The most distinctive residue of this site is the glycine at the very tip of the target's tail. The target is the molybdopterin synthase sulfur carrier subunit from Alphaproteobacteria, and the binder is a nanobody. Every structure and every effect on binding here is computed, and none is measured.

Target: MKIFYFSWVREKVGISNEDFSLPQHVTNIEQLAKFLQSKGGGYSDAFADLSVIKAAVNREHVKLDCAISENDEVAFFPPVTGG

Starting nanobody: QVQLVETGGGLVQTGGSLRLSCKASGRSFLIQIMGWFRQAPGKERDFVAKINWFDGTTTYADSVKGRFTISRDNASNMVYLLMNNLKPEDTAVYYCAAWVLDYDEPPTDGLRVYWGQGTQVTVSS

In silico complex, binder last:
């Protein structure tokens, strides 16, 4: 699985993307975000409040309950505010 | 990475209607917002309307509320501007804009913005 980080999510995590081996118990975006949060450091800071985290799977916007698999591309980014 | 192509401009009488279309094409991007701006001769480029790509929330400039409608088709990467009850003051070059996540060269603090070349709208009396 490839994970991309954008905007302040990327700044806090400290990398723009990574190759990630998806654990069998992680089956949706919310579980992935919680797993990443548990890694500590910048991940804990970036994923501290999931209400301000948006996601995409294979370059399509998704909700946090969206199912994922090992071959998916995932992105995490903040909500768009104002304009 | 992203190309925006506007269509649907032209000459129309006061009180008439036009529908502008804009297609976003390319790769390695995810649209966050699309919108329309306009520039009359000798004036700055002004905001007209925008739409949030995910939830469809719309915002309009006060001068076009109730007359213009922005809409989108996510599957085709199209944004539309339906312009009703056109006035001579609506005469301008209309530009499509897209704010995207850029997967190849993401900016540190936000979205990358792309602009179309514009389409002329002329409203005659």
């Amino acid at each position: 699985m490839k994970i991309f980080y954008f905007s302040w999510v990327r700044e806090k995590v400290g990398i723009s993307n990574e190759d990630f081996s998806l654990p069998q118990h992680v089956t949706n975006i919310e579980q992935l975000a919680k797993f990443l949060q548990s890694k500590g450091g910048g991940y804990s800071d970036a994923f501290a409040d999931l209400s301000v985290i948006k996601a995409a799977v294979n370059r399509e916007h998704v909700k946090l309950d969206c199912a994922i698999s090992e071959n998916d591309e995932v992105a995490f980014f903040p909500p768009v505010t104002g304009g | 990475q992203v190309q925006l192509v506007e269509t649907g401009g032209g000459l129309v009488q006061t009180g008439g209607s036009l529908r502008l279309s804009c297609k976003a094409s390319g790769r390695s991007f995810l649209i966050q917002i699309m919108g329309w701006f306009r520039q009359a001769p000798g004036k700055e480029r002004d905001f007209v309307a925008k739409i949030n790509w995910f939830d469809g929330t719309t915002t309009y400039a006060d001068s076009v509320k109730g007359r213009f409608t922005i809409s989108r088709d996510n599957a085709s990467n199209m944004v539309y501007l339906l312009m009703n009850n056109l006035k001579p003051e609506d005469t301008a070059v209309y530009y499509c804009a897209a704010w995207v996540l850029d997967y190849d060269e993401p900016p540190t603090d936000g979205l990358r913005v792309y602009w179309g070349q514009g389409t002329q709208v002329t409203v005659s009396s």

Numbering is sequential along each chain. All mutations are in the nanobody, and each candidate is made from and compared with the parent, the best design so far.

Q: CDR2 Asn52 grazes target Val80, while CDR3 Tyr103 rests on target Phe4, Phe6, Arg59 and Ala75. Is Asn52Asp/Tyr103Phe predicted to outperform the parent?

A: No, it underperforms. Phe103 keeps the same partners and Asp52 finds none. The lost hydroxyl or the new charge could be responsible.

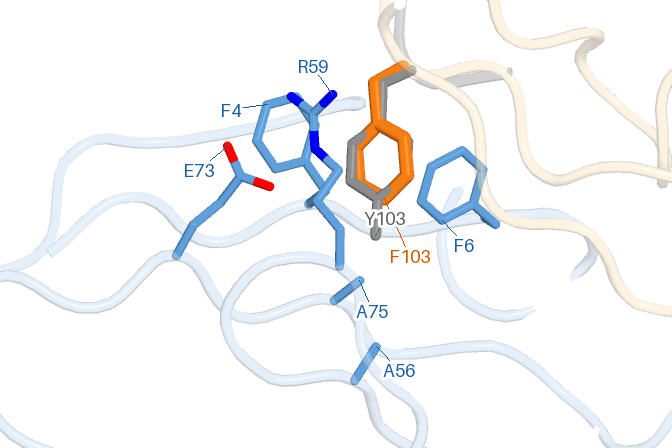
Tyr103Phe beside target Phe4, Phe6 and Arg59, with the old side chain gray, the new one orange and the target blue. These views use one predicted model apiece and draw its polar contacts as dashes; the description keeps to bonds found in a majority of the models.

Q: CDR1 Leu30 lies against target His61 and Phe77, CDR2 Phe54 against His61, and CDR3 Gly110 just reaches Ser7. Where does Leu30Phe/Phe54Tyr/Tyr103Val/Gly110Phe rank in predicted binding?

A: Far below the parent, with no reliable placement on the target. Valine may be too short to replace the ring at 103, but any of these mutations could contribute.

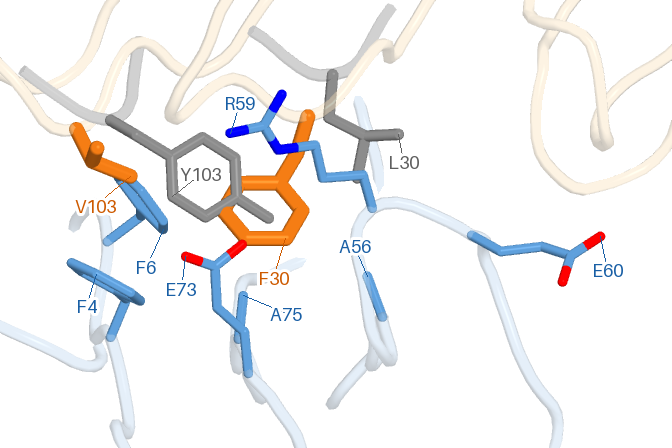
Leu30Phe and Tyr103Val near target Phe4, Phe6, Arg59 and Glu60.

Q: Tyr103Ile alone replaces the ring resting on target Phe4 and Phe6. Is the predicted effect beneficial, detrimental or neutral?

A: Strongly detrimental, and the pose becomes uncertain. Being hydrophobic is apparently not enough: a branched side chain probably cannot cover this aromatic patch as tyrosine does.

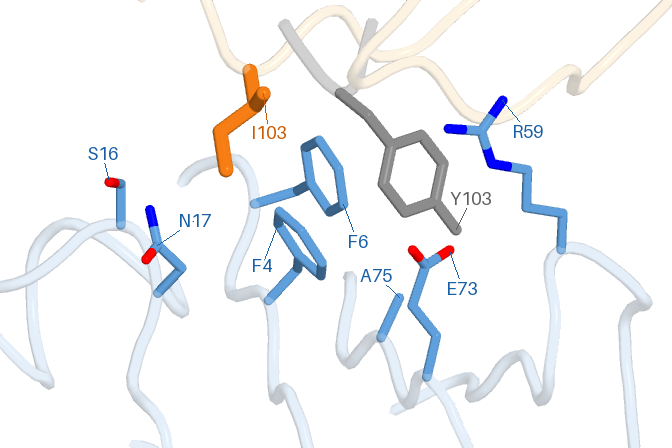
Tyr103Ile near target Phe4, Phe6 and Ala75.

Q: In CDR3, Leu101 sits on target Phe6 and Phe77, while Asp102, Asp109 and Leu111 brush Phe6, Glu11 and Val80, respectively. How is Leu101Ala/Asp102Tyr/Asp109Ser/Leu111Phe expected to fare?

A: Far worse, without a dependable binding mode. Trimming Leu101 may leave a gap over the target's rings, though its effect is not isolated.

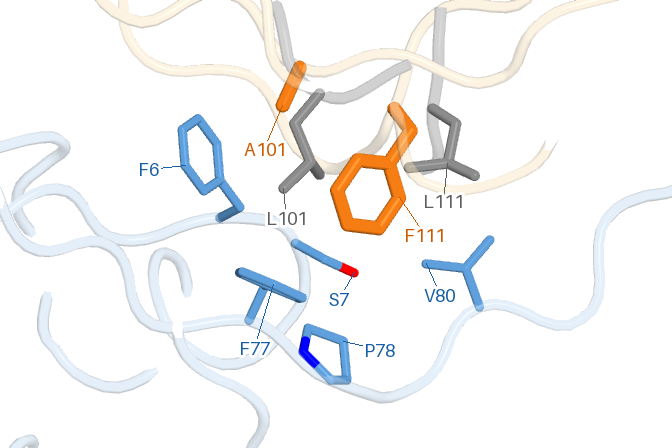
Leu111Phe and Leu101Ala near target Phe6, Phe77 and Val80.

Q: CDR1 Ser28 skims target Arg59, CDR1 Gln32 hydrogen-bonds to His61 and touches Val80, and CDR2 Lys50 bonds to the Gly82 backbone. Does Ser28Trp/Gln32Tyr/Lys50Leu/Tyr103Trp beat the parent in the prediction?

A: No, it falls far short and has no convincing pose. Leucine cannot make the lysine's hydrogen bond, and the larger rings may crowd the interface.

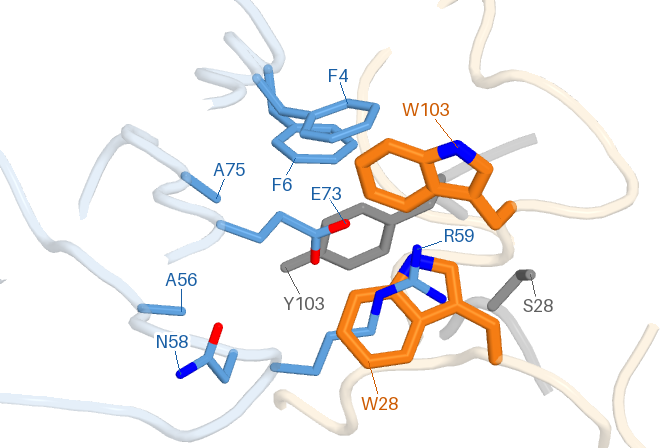
Tyr103Trp and Ser28Trp overlaid on the parent's pose, near target Phe4, Phe6 and Arg59.

Q: Phe54 leans on target His61. In CDR3, Glu105 has no regular partner, Pro106 touches target Phe6 and makes a backbone hydrogen bond with Arg10, and Pro107 grazes Arg10. Where is Phe54Arg/Glu105Tyr/Pro106Val/Pro107Asp predicted to rank?

A: Above the parent, which it replaces. Val106 keeps the Arg10 bond and meets target Ser16, while Tyr105 and Asp107 only brush Arg10. Arg54 lies against target His61 and Lys54, despite the lysine's like charge. The nanobody's Thr108 gains a backbone bond with Arg10, so removing the prolines may let the loop settle better, although credit belongs to the whole set.

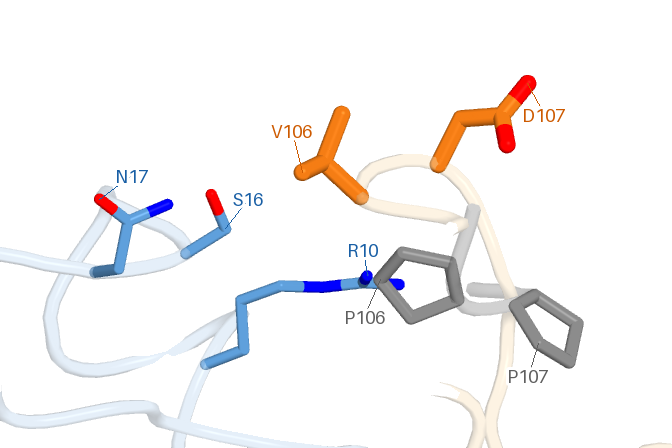
Pro106Val and Pro107Asp near target Arg10, Ser16 and Asn17, with the old binder overlaid on the new pose.

Q: Ser28 now hydrogen-bonds to target Arg59, CDR1 Ile33 touches Val80, Arg54 meets Lys54 and His61, and Tyr103 also reaches Glu73. Which label fits the prediction for Ser28Asn/Ile33Pro/Arg54His/Tyr103Phe: beneficial, detrimental or neutral?

A: Detrimental. Asn28 and Pro33 keep their partners, but His54 leaves target Lys54 and Phe103 leaves Glu73. Both candidates with Phe103 lose ground, hinting that the hydroxyl helps, though neither tests it alone.

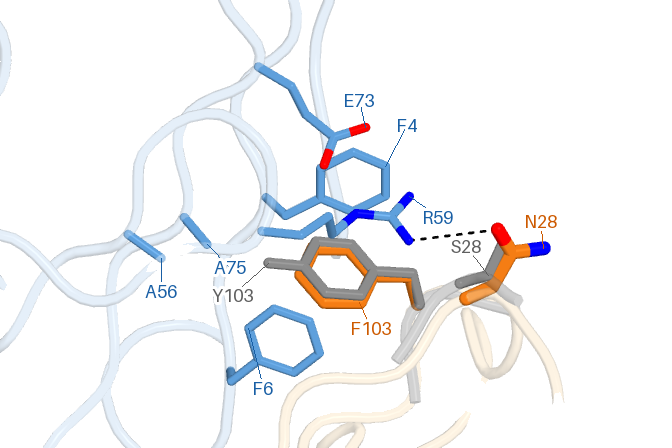
Tyr103Phe and Ser28Asn near target Phe4, Phe6, Arg59 and Glu73.

Q: Leu30 nestles among target Ala56, Arg59, His61 and Phe77, Gln32 touches Val80, and Asp102 skims Phe6. How does Leu30Asn/Gln32Asn/Asp102Thr/Tyr103Lys fare in the model?

A: Much worse, with no trustworthy pose. Polar replacements for Leu30 and Tyr103 plausibly suit this largely hydrophobic surface poorly.

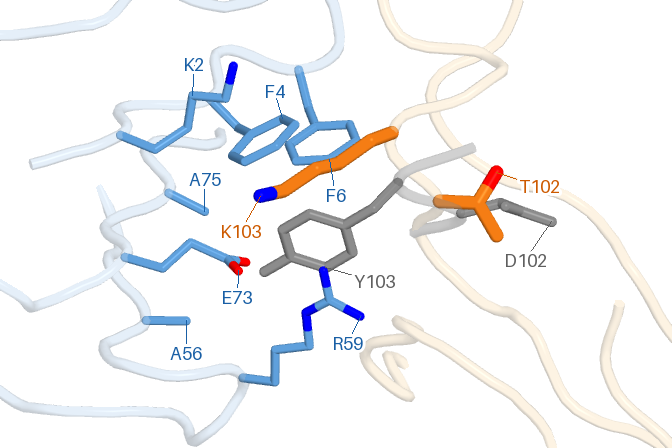
Tyr103Lys and Asp102Thr overlaid on the parent's pose, near target Phe4, Phe6 and Arg59.

Q: CDR1 Arg27 just reaches target Arg59, and Arg54 sits by target Lys54 and His61. Is Arg27Ile/Arg54Ser expected to outperform the parent?

A: No, it does worse. Ile27 has no lasting contact, and Ser54 keeps only His61. Easing charge repulsion brings no net gain, perhaps because the long arginine at 54 supplies useful packing.

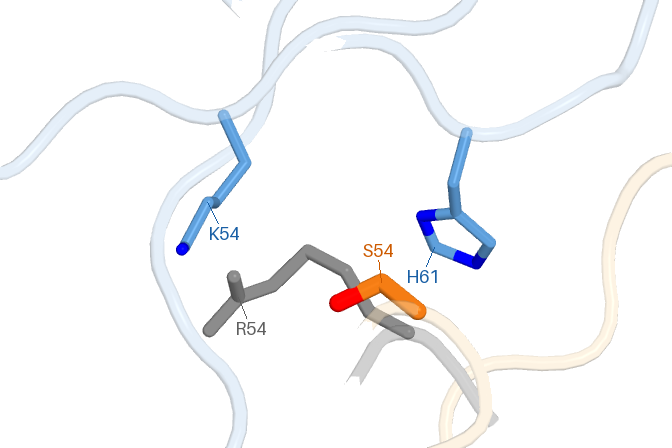
Arg54Ser near target Lys54 and His61.

Q: Gln32 rests on target Val80. How should Gln32Leu be ranked for predicted binding?

A: Far above the parent, and it is carried forward. Leu32 touches both target Phe77 and Val80, nonpolar neighbors that likely suit leucine better than an amide. The nanobody's Ile33 and Lys50 also engage Thr81 in the target's tail. The gain comes even though Leu30 leaves target Phe77 and Ile31 loses its backbone bond with target His61.

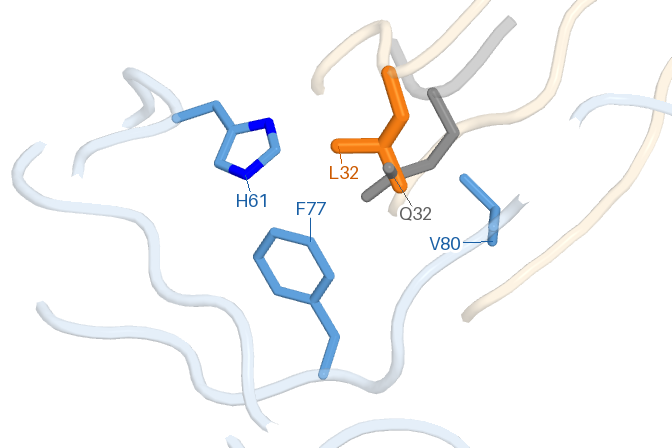
Gln32Leu beside target His61, Phe77 and Val80.

Q: Leu32 covers target Phe77 and Val80, Arg54 lies on His61 near Lys63, Leu101 contacts Phe6 and Phe77, and Thr108 makes a backbone bond with Arg10. Is Leu32Ile/Arg54His/Leu101Val/Thr108Asn predicted to be beneficial, detrimental or neutral?

A: Strongly detrimental. The new residues keep essentially the same partners, so their contacts explain little. Leu30 does slip off target Arg59 and Glu60, and side chains that branch nearer the backbone may fit less snugly at 32 and 101.

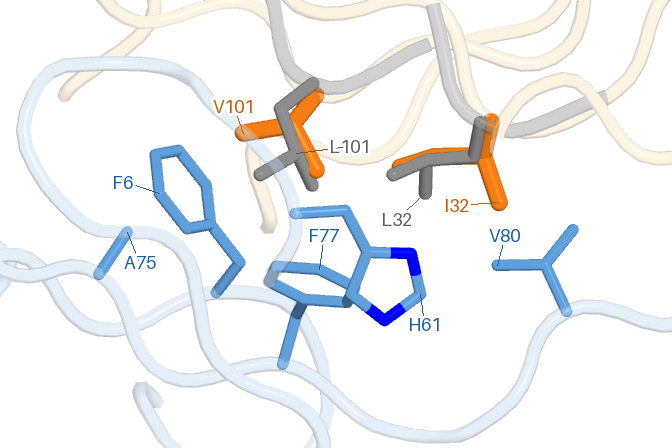
Leu32Ile and Leu101Val near target Phe6, Phe77 and Val80.

Q: Asn52 has no steady partner on the target. How is Asn52Arg expected to fare?

A: About equally, so the parent stays. Arg52 finds no partner either, which probably explains the indifference.

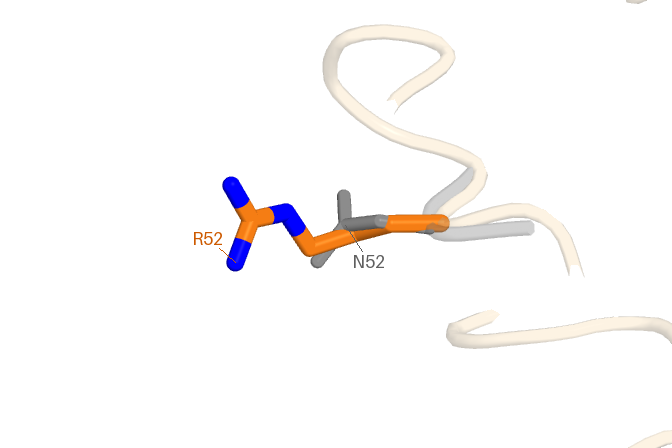
Asn52Arg, with no target residue close enough to draw.

Q: Leu30 lies along target Arg59 and Glu60, Leu32 on Phe77 and Val80, Asp102 at the edge of Phe6, and Val106 on Phe4, Phe6 and Ser16. Does Leu30Arg/Leu32Val/Asp102Gly/Val106Asp outperform the parent in the model?

A: No, it does far worse and cannot be placed reliably. Charges replace hydrophobic contacts at 30 and 106, and position 32 is shortened, any of which could hurt.

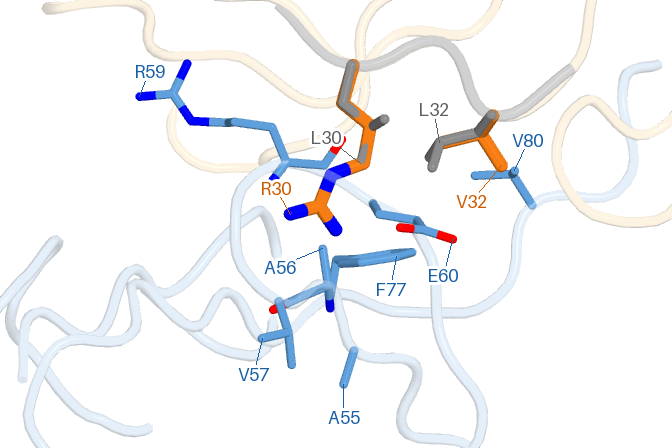
Leu30Arg and Leu32Val overlaid on the parent's pose, near target Arg59, Glu60, Phe77 and Val80.

Q: Asp102 grazes target Phe6, and Tyr103 spans Phe4, Phe6 and Arg59. Where does the prediction put Asp102His/Tyr103Leu?

A: Far below the parent, with its pose in doubt. This echoes Tyr103Ile and suggests that an aliphatic side chain is a poor substitute, though His102 may share the blame.

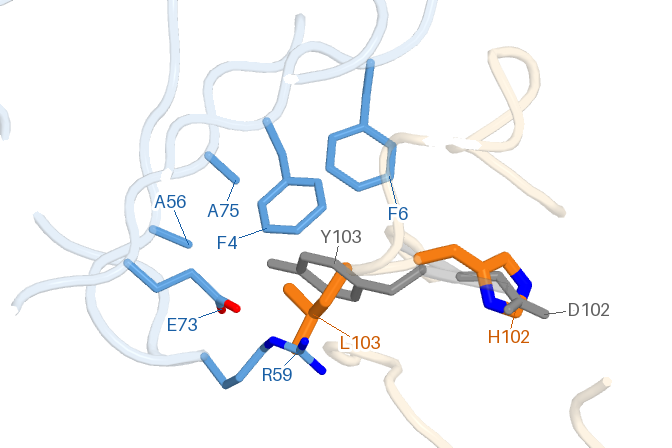
Tyr103Leu and Asp102His overlaid on the parent's pose, near target Phe4, Phe6 and Arg59.

Q: CDR1 Phe29 brushes target Arg59, which Tyr103 also contacts. Is the expected effect of Phe29Tyr/Tyr103Lys beneficial, detrimental or neutral?

A: Strongly detrimental, despite attractive new contacts. Tyr29 meets target Phe6, Arg59 and Ala75 and hydrogen-bonds to Glu73, while Lys103 forms a salt bridge with Glu73. But Lys103 also sits near the positive Arg59, and the nanobody's Ser28 and Leu30 both lose that arginine. These costs, with the missing ring, seem to outweigh the gains.

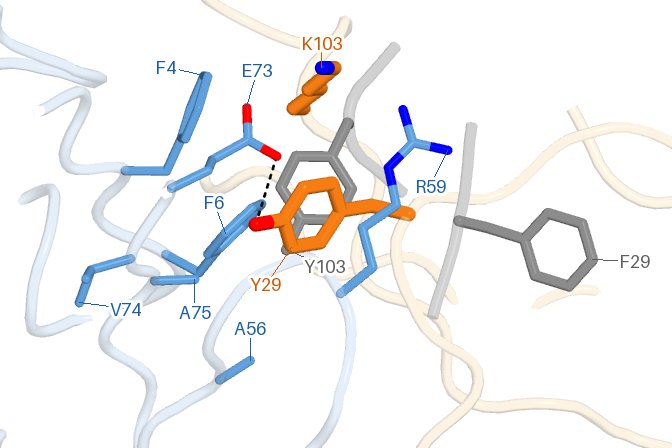
Tyr103Lys and Phe29Tyr near target Phe6, Arg59 and Glu73.

Q: In CDR3, Thr108 makes a backbone bond with target Arg10, and Arg112 has no consistent contact. How does Thr108Glu/Arg112Tyr fare in predicted binding?

A: Better, and it becomes the parent. Glu108 keeps the bond, and Tyr112 stays off the target. Nearby, Asp107 gains a backbone bond with target Arg10 and Asp109 hydrogen-bonds to target Ser7. The benefit may be indirect, through loop shape or a more negative charge near Arg10.

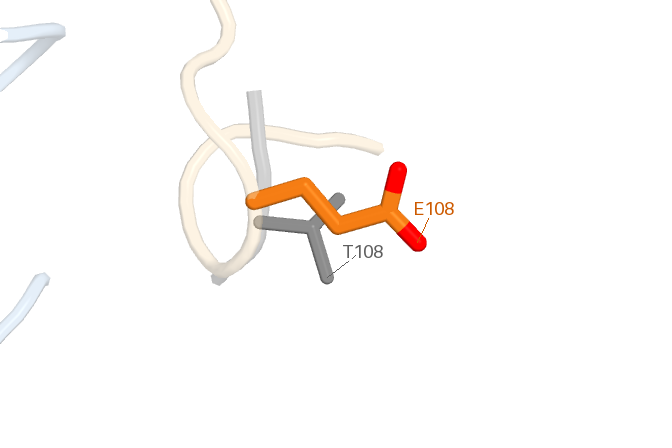
Thr108Glu, with no target residue close enough to draw.

The best design overall carries Gln32Leu/Phe54Arg/Glu105Tyr/Pro106Val/Pro107Asp/Thr108Glu/Arg112Tyr. It is predicted to bind far better than the start, with a confidently modelled interface.

Final nanobody: QVQLVETGGGLVQTGGSLRLSCKASGRSFLILIMGWFRQAPGKERDFVAKINWRDGTTTYADSVKGRFTISRDNASNMVYLLMNNLKPEDTAVYYCAAWVLDYDYVDEDGLYVYWGQGTQVTVSS

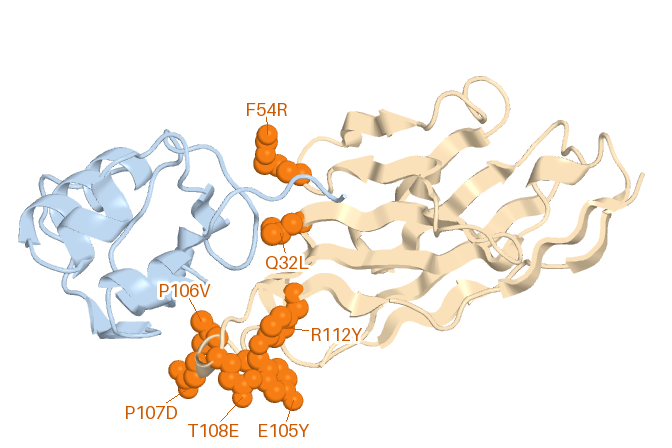
The final complex, with the target pale blue, the binder pale orange and the side chains that differ from the start as orange spheres.

What does this target want? The predictions favor hydrophobic cover for its exposed rings: nanobody Tyr103 on target Phe4 and Phe6, Leu101 on Phe6 and Phe77, and Leu32 on Phe77 and Val80. Of these, positions 32 and 103 have single mutations to back them.

Around that core, the favored design holds target Arg59 with Ser28 and Leu30, and the target's tail with Ile33, Lys50 and Trp99. It lays the long Arg54 against target His61, while CDR3 residues 106 to 109, free of proline, hydrogen-bond to target Arg10 and Ser7, largely through the backbone.

The predictions argue against replacing Tyr103, especially with aliphatic or charged residues. More tentatively, they disfavor shrinking or reshaping the leucines at 32 and 101, making position 30 polar, or giving up the hold on target Arg59 for a salt bridge.